Client: The target is a rubrerythrin diiron-binding domain-containing protein from Bacillaceae: MYYYYSRNQQQAVDELIKQMKGAIDGEYSAVKCYEKLARMAPNDQERERILEIRNDEIKHFTELVKLYSGIFGRDPKPELIEECPDEYELGLEAAIIDEQNTVDKYLTIADHAANTAVKQFFTRAAKDEQNHAVWFLYLWIKNK

The starting nanobody, numbered sequentially like the target, is: EVQLVESGGGLVQAGGSLRLSCVASGIEVSVNDFAWYRQPPGNERDWVATIGIGGTDYADSVKGRFTVSRDNAKNTLYLQMNSLEPEDTATYYCWDIIDRIWGQGTLVTVSS

Structure prediction before any mutation:
Amino acid sequence: MYYYYSRNQQQAVDELIKQMKGAIDGEYSAVKCYEKLARMAPNDQERERILEIRNDEIKHFTELVKLYSGIFGRDPKPELIEECPDEYELGLEAAIIDEQNTVDKYLTIADHAANTAVKQFFTRAAKDEQNHAVWFLYLWIKNK
Amino acid sequence: EVQLVESGGGLVQAGGSLRLSCVASGIEVSVNDFAWYRQPPGNERDWVATIGIGGTDYADSVKGRFTVSRDNAKNTLYLQMNSLEPEDTATYYCWDIIDRIWGQGTLVTVSS
């Protein structure tokens, strides 16, 4: 029984694969984008804040890949899914929106997750993303 | 086009020391996470050490003998290996954790 999936169970597994792959790609894209944002920052204080946020995204990425590989038995190939703006203020604005959208997305995944490790990861990651959105908003306001 | 190039491998007697280098291009070692792995002859690849945001971490089998570090100016990672044992014989690889890119590897042979 545990080794056999009904049609409904297979649909749930396929959805989880898609959700976790999307999260991996999102975290990967954020890691690349926030490195770019940090290089565009007007001073050391803003740069260091962006790098701290980016470090959380690296941790999210690393844990997600480990969870994905452990659950599905194969390594994901991360893909860039967004273009990062070439202008600092536009990049901060895009980051605010992305982080806010990700909070809801991660909480939805956590609410429906049967796997305890998956639920715990997405619950904690959503809190981090909310914290990041507040920091990016603060930086965006300072540069108005 | 991230590239990682390992060097510094060779033949060394048990109890000896060796320092491996991993030169990165297309990625900044100062703000990214990397790992060292090794593949003993005829065996699977084993994790050795990680260097990154959270600091460093080591496999139990190398703890106290191996040290990982980086030189940001040279964009280079190092693996300092002391008190080498014959079971340390392997091809050593550096690994770009985020981009999931391997270097070509460098062979370390530890003789009795």

Consultant: Every structure and effect on binding here comes from computation rather than experiment.

Client: What happens in the first round, with N32R in CDR1 and I98V in CDR3?

Consultant: The pair is computed to be strongly unfavorable. In the parent, binder N32 hydrogen-bonds to target R54, and I98 rests against target Y28, I58 and F61. The variant cannot be placed reliably. Arginine could repel R54 and valine offers less hydrophobic surface, but this round cannot separate the two.

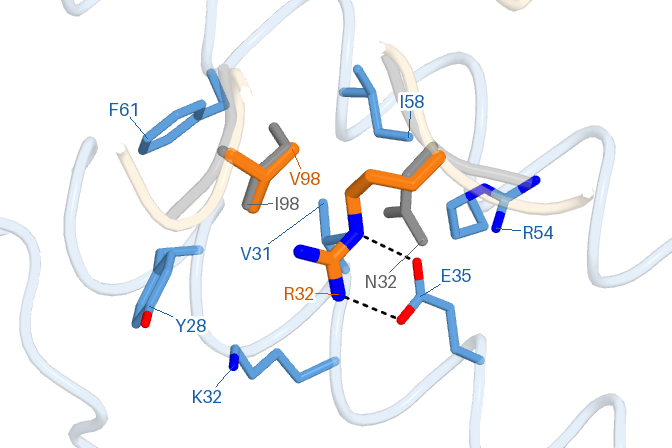
N32R and I98V near target Y28, R54, I58 and F61, with old side chains gray, new ones orange and target residues blue. In every panel, a dashed line is a polar contact in that particular model; the description keeps to bonds found in a majority of the models.

Client: What about D33G in CDR1?

Consultant: It is expected to be a much weaker binder, with no dependable binding mode. D33 only grazes target I58, so contacts do little to explain this. Glycine may loosen the loop or leave a gap.

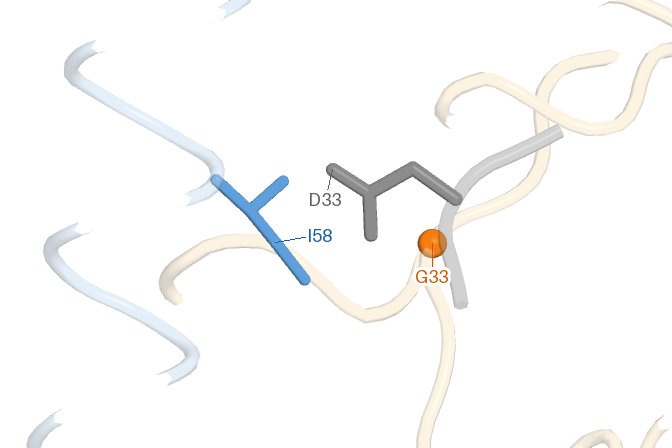
D33G beside target I58.

Client: And I98V on its own?

Consultant: It comes out far behind in the prediction, and its placement is uncertain. Valine is just one carbon smaller, which suggests that the hydrophobic patch of target Y28, I58 and F61 needs isoleucine's full reach.

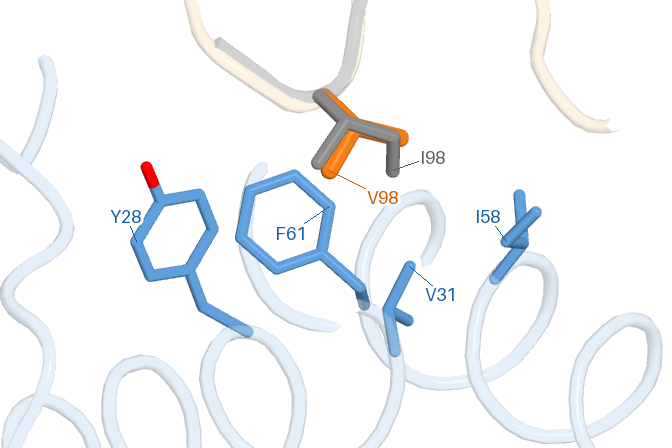
I98V with target Y28, V31, I58 and F61.

Client: How does D99N in CDR3 fare?

Consultant: The modelled interaction gets much weaker. D99 forms a salt bridge with target K32 and a hydrogen bond to target Y28, whereas the variant has no trustworthy pose. Asparagine keeps the size but drops the charge, so the charge probably matters.

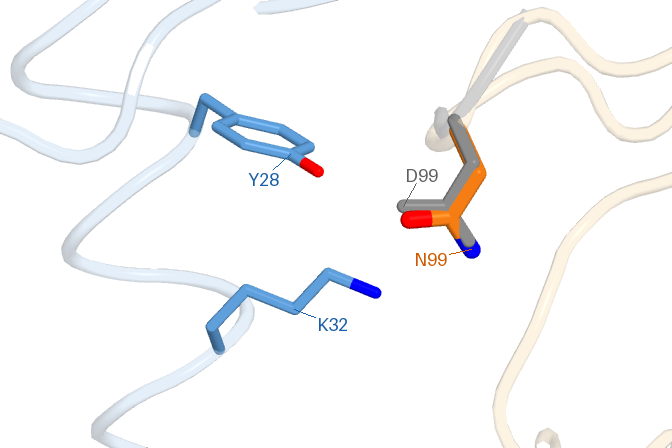
D99N overlaid on the parent's pose, with target Y28 and K32.

Client: What does G54N do in CDR2?

Consultant: It is computed to be favorable and joins the parent. The glycine has no consistent contact, while asparagine brushes target K59, and binder V31 now also leans on target E35. An amide suits a lysine neighbor, though so light a touch may not explain the whole gain.

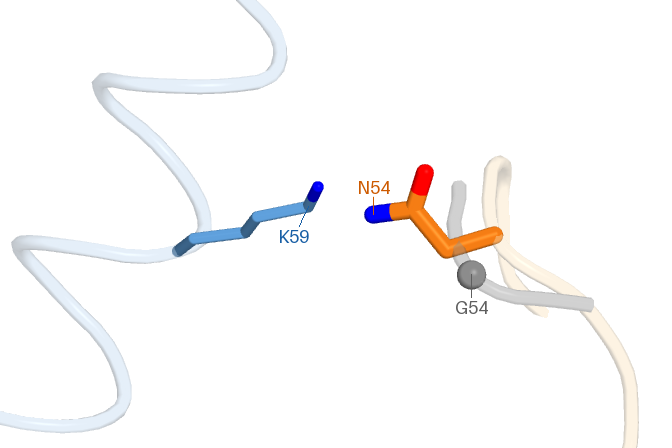
G54N beside target K59.

Client: What about V31I in CDR1 with I53M in CDR2?

Consultant: This pair comes out ahead in the prediction, and both are carried forward. Binder I31 keeps valine's contact with target E35 and its backbone hydrogen bond to R54, though the L51 contact drops away here. Binder I53 only skims target R54, N55 and I58, whereas the longer, flexible methionine settles against N55. That closer fit may help, but neither replacement can be credited alone.

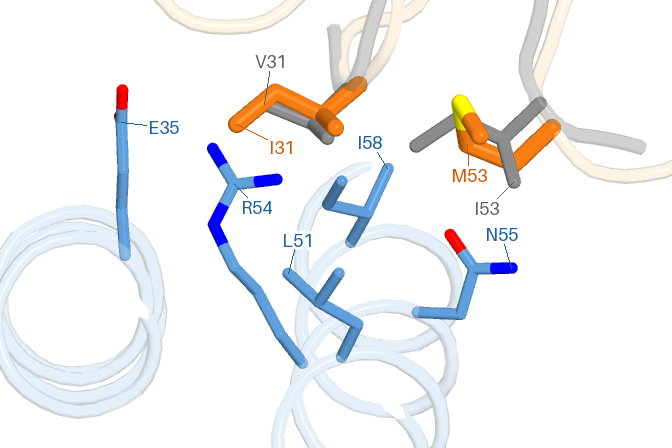
V31I and I53M with target E35, L51, R54, N55 and I58.

Client: And M53Y together with I97Y in CDR3?

Consultant: The result is expected to be a far weaker binder. Tyrosine at 53 still lies against target N55. Binder I97 lightly touches target F61 and T62, and its replacement brushes only F61. The rigid rings may fit poorly, but these small contact changes leave the size of the loss unexplained.

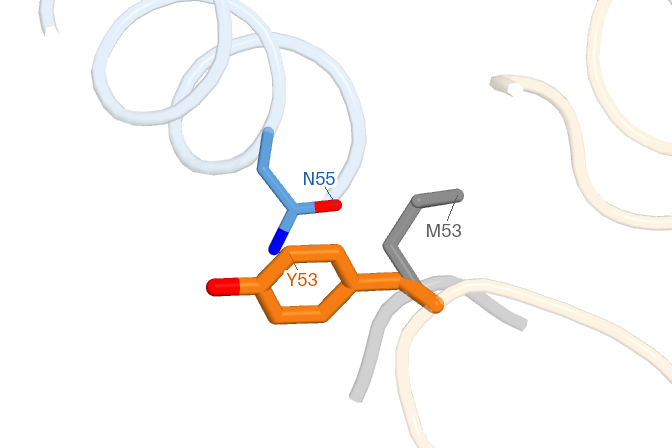
M53Y beside target N55.

Client: What happens with D33V?

Consultant: The modelled interaction gets stronger, so V33 enters the parent. Aspartate hardly reaches target I58, while valine sits snugly against it. A nonpolar side chain probably suits that neighbor better than a charge does, and it supplies bulk that glycine lacks.

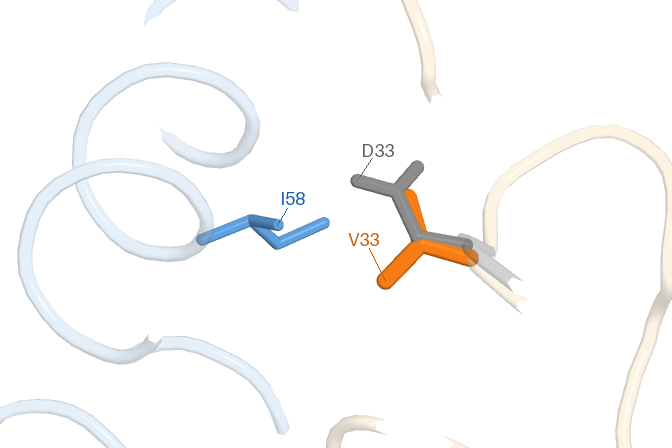
D33V beside target I58.

Client: How about D99S with R100H in CDR3?

Consultant: They come out well behind in the prediction, without a reliable pose. In the parent, D99 engages target Y28 and K32, while R100 forms a salt bridge with target D75 and rests on P78. Serine is neutral and histidine mostly so, which puts both charge pairs at risk.

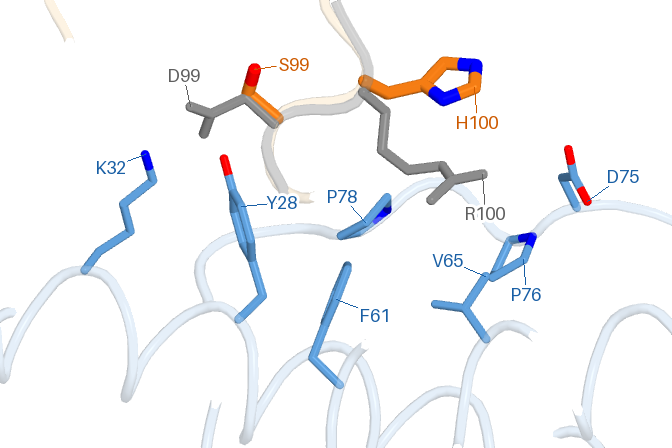
D99S and R100H overlaid on the parent's pose, with target Y28, K32, D75 and P78.

Client: And D99S paired with I98F?

Consultant: That is computed to be highly unfavorable, and the binder's position is unresolved. Phenylalanine may crowd the spot I98 occupies against target Y28, I58 and F61, while serine cannot reproduce D99's salt bridge to K32. Either could be responsible.

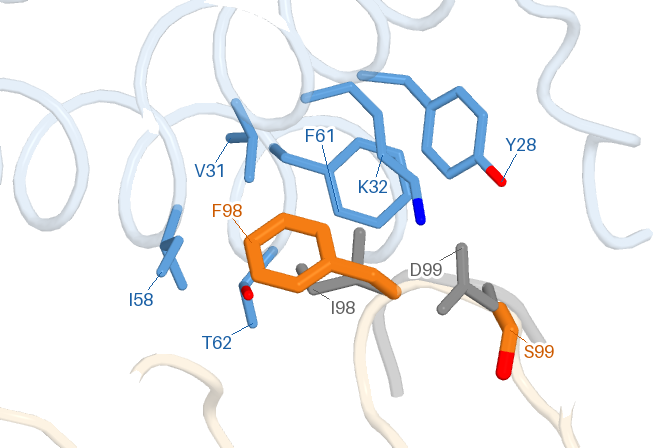
I98F and D99S with target Y28, K32, I58 and F61.

Client: What does D99N do in the current parent?

Consultant: It is expected to be a weaker binder, though by less than before. This time there is a pose to read: asparagine hydrogen-bonds to target K32, but the salt bridge and the bond to Y28 are gone. A neutral hydrogen bond seems a poor substitute.

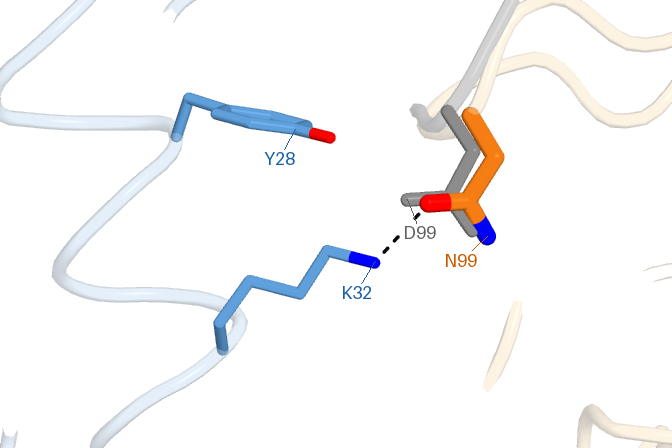
D99N with target Y28 and K32.

Client: What about S30A in CDR1 and D57E in CDR2?

Consultant: The modelled interaction is essentially unchanged, and the parent stays. Neither position holds a lasting contact with the target before or after, which is consistent with tolerance of such mild replacements.

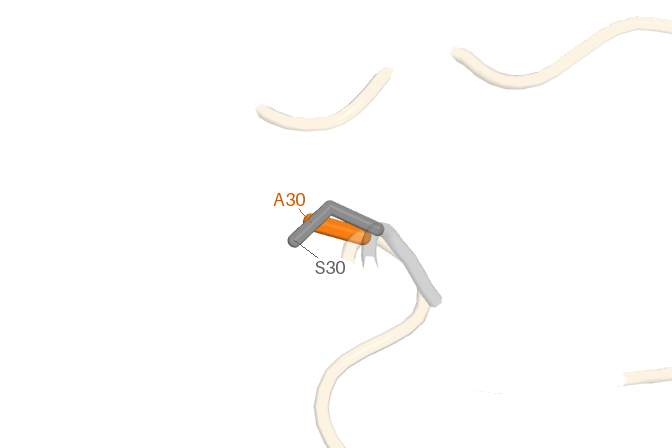
S30A, with no target residue near enough to draw.

Client: And E28S in CDR1 with D99N?

Consultant: The prediction puts this pair far behind, with no credible pose. Binder E28 sits near the like-charged target E35, so serine might relieve repulsion. Any such relief fails to offset giving up D99, the partner of target Y28 and K32.

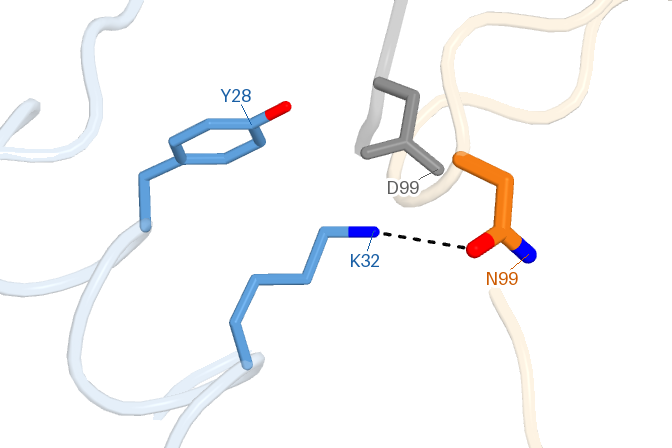
D99N with target Y28 and K32.

Client: How do I31N and I97Y fare?

Consultant: The modelled interaction weakens sharply. In this parent, I31 lies against target E35 and L51. Asparagine loses that packing and keeps only the backbone hydrogen bond to R54, and binder V33 loses its hold on target I58. Y97 again just grazes target F61. Lost hydrophobic contact is a plausible cause, but I97Y also appears in an earlier poor pair and may contribute.

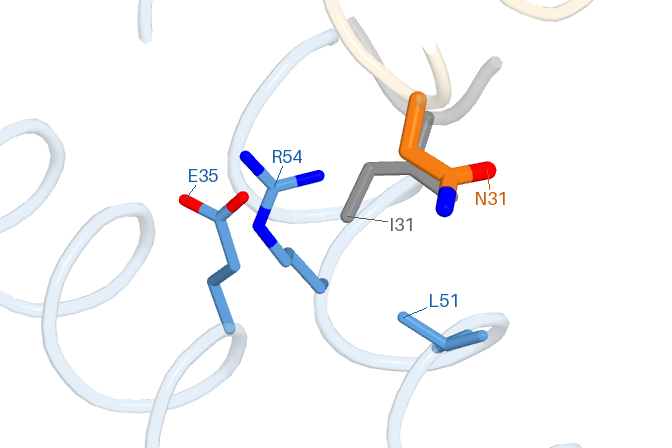
I31N with target E35, L51 and R54.

Client: What about I97V with D99N?

Consultant: The combination is computed to be unfavorable. V97 skims target F61 and T62 as isoleucine does, and N99 again keeps only a hydrogen bond to K32. Binder E28 gains a salt bridge to target R39, and I98 gains contact with target V31, yet these apparently cannot make up for the missing aspartate.

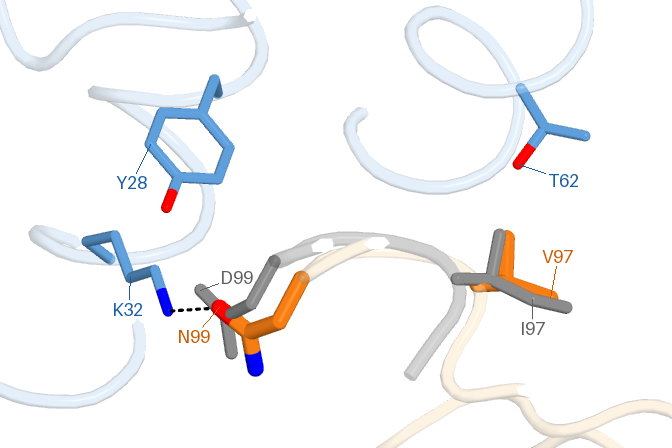
I97V and D99N with target Y28, K32 and T62.

Client: What happens with V33G and G52F, the latter in CDR2?

Consultant: The variant is expected to be a stronger binder and becomes the parent. G33 gives up most of valine's contact with target I58, but F52, replacing a glycine with no regular contact, spreads across I58, K59 and T62. Binder M53 adds packing on target L51 and E52 and a backbone hydrogen bond to N55. The E28 repulsion disappears, as does D99's bond to target Y28.

The ring may take over covering I58 while glycine makes room, which would explain why G33 is tolerated here but not earlier. Neither replacement is isolated in this parent.

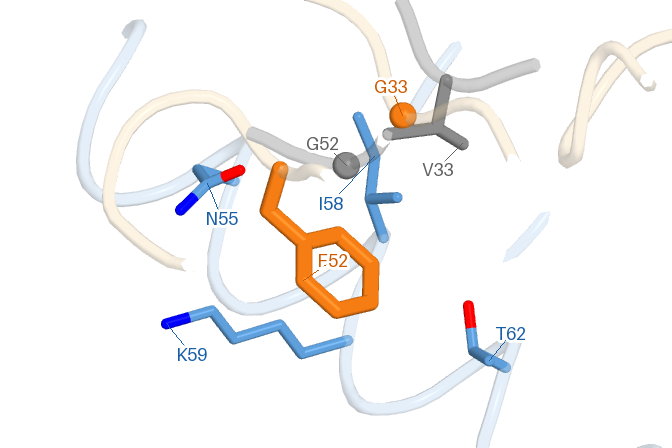
V33G and G52F with target N55, I58, K59 and T62.

Client: And N54R with I98Y?

Consultant: They come out far behind in the prediction, with no convincing placement. In this parent, N54 hydrogen-bonds to target N55 and K59, and I98 nestles against target Y28, V31, I58 and F61. Arginine could repel K59 and tyrosine could overfill the patch, but their effects cannot be told apart.

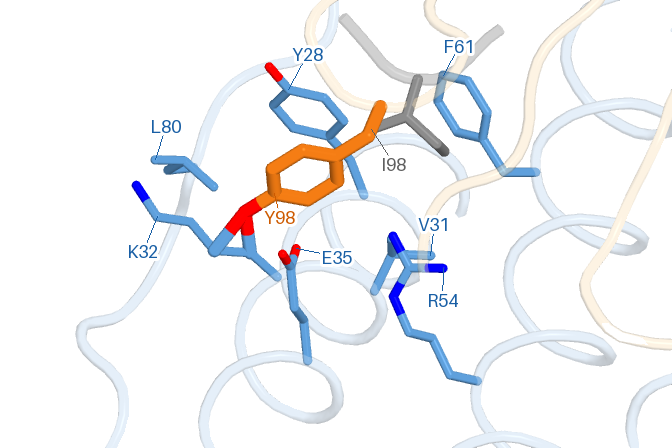
I98Y with target Y28, V31, K32, R54 and F61.

Client: Which design is best overall?

Consultant: The one from the V33G and G52F round. It has a confidently modelled interface and is expected to be a much stronger binder than the start, from which it differs by V31I, D33G, G52F, I53M and G54N: EVQLVESGGGLVQAGGSLRLSCVASGIEVSINGFAWYRQPPGNERDWVATIFMNGTDYADSVKGRFTVSRDNAKNTLYLQMNSLEPEDTATYYCWDIIDRIWGQGTLVTVSS

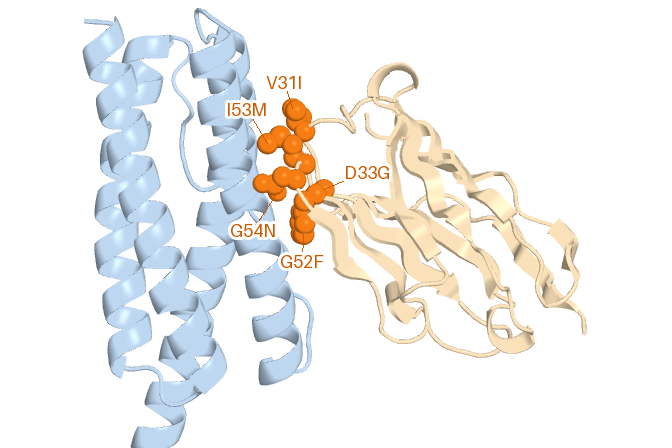
The final complex, with the target pale blue, the binder pale orange and side chains that differ from the start as orange spheres.

Client: So what does this target want from a binder?

Consultant: In CDR3, the predictions favor isoleucine at 98 for the hydrophobic patch around target Y28, I58 and F61, and aspartate at 99 opposite target K32. Beside them, binder I97 rests on target F61 and R100 on P78, though neither is changed alone.

In CDR1, they favor a hydrophobic side chain at 31 against target E35 and L51, with its backbone and N32 hydrogen-bonding to target R54. Target I58 appears to want nonpolar cover, from either V33 or F52 paired with G33. In CDR2, the favored design also lays flexible M53 along target L51, E52 and N55, and offers N54's neutral amide to N55 and K59.

The predictions argue against shortening I98, neutralizing D99, or putting glycine at 33 with nothing else to cover target I58. Aromatic rings at 53, 97 or 98, asparagine at 31, histidine at 100, and arginine near target R54 or K59 also look risky, although that evidence comes only from paired replacements.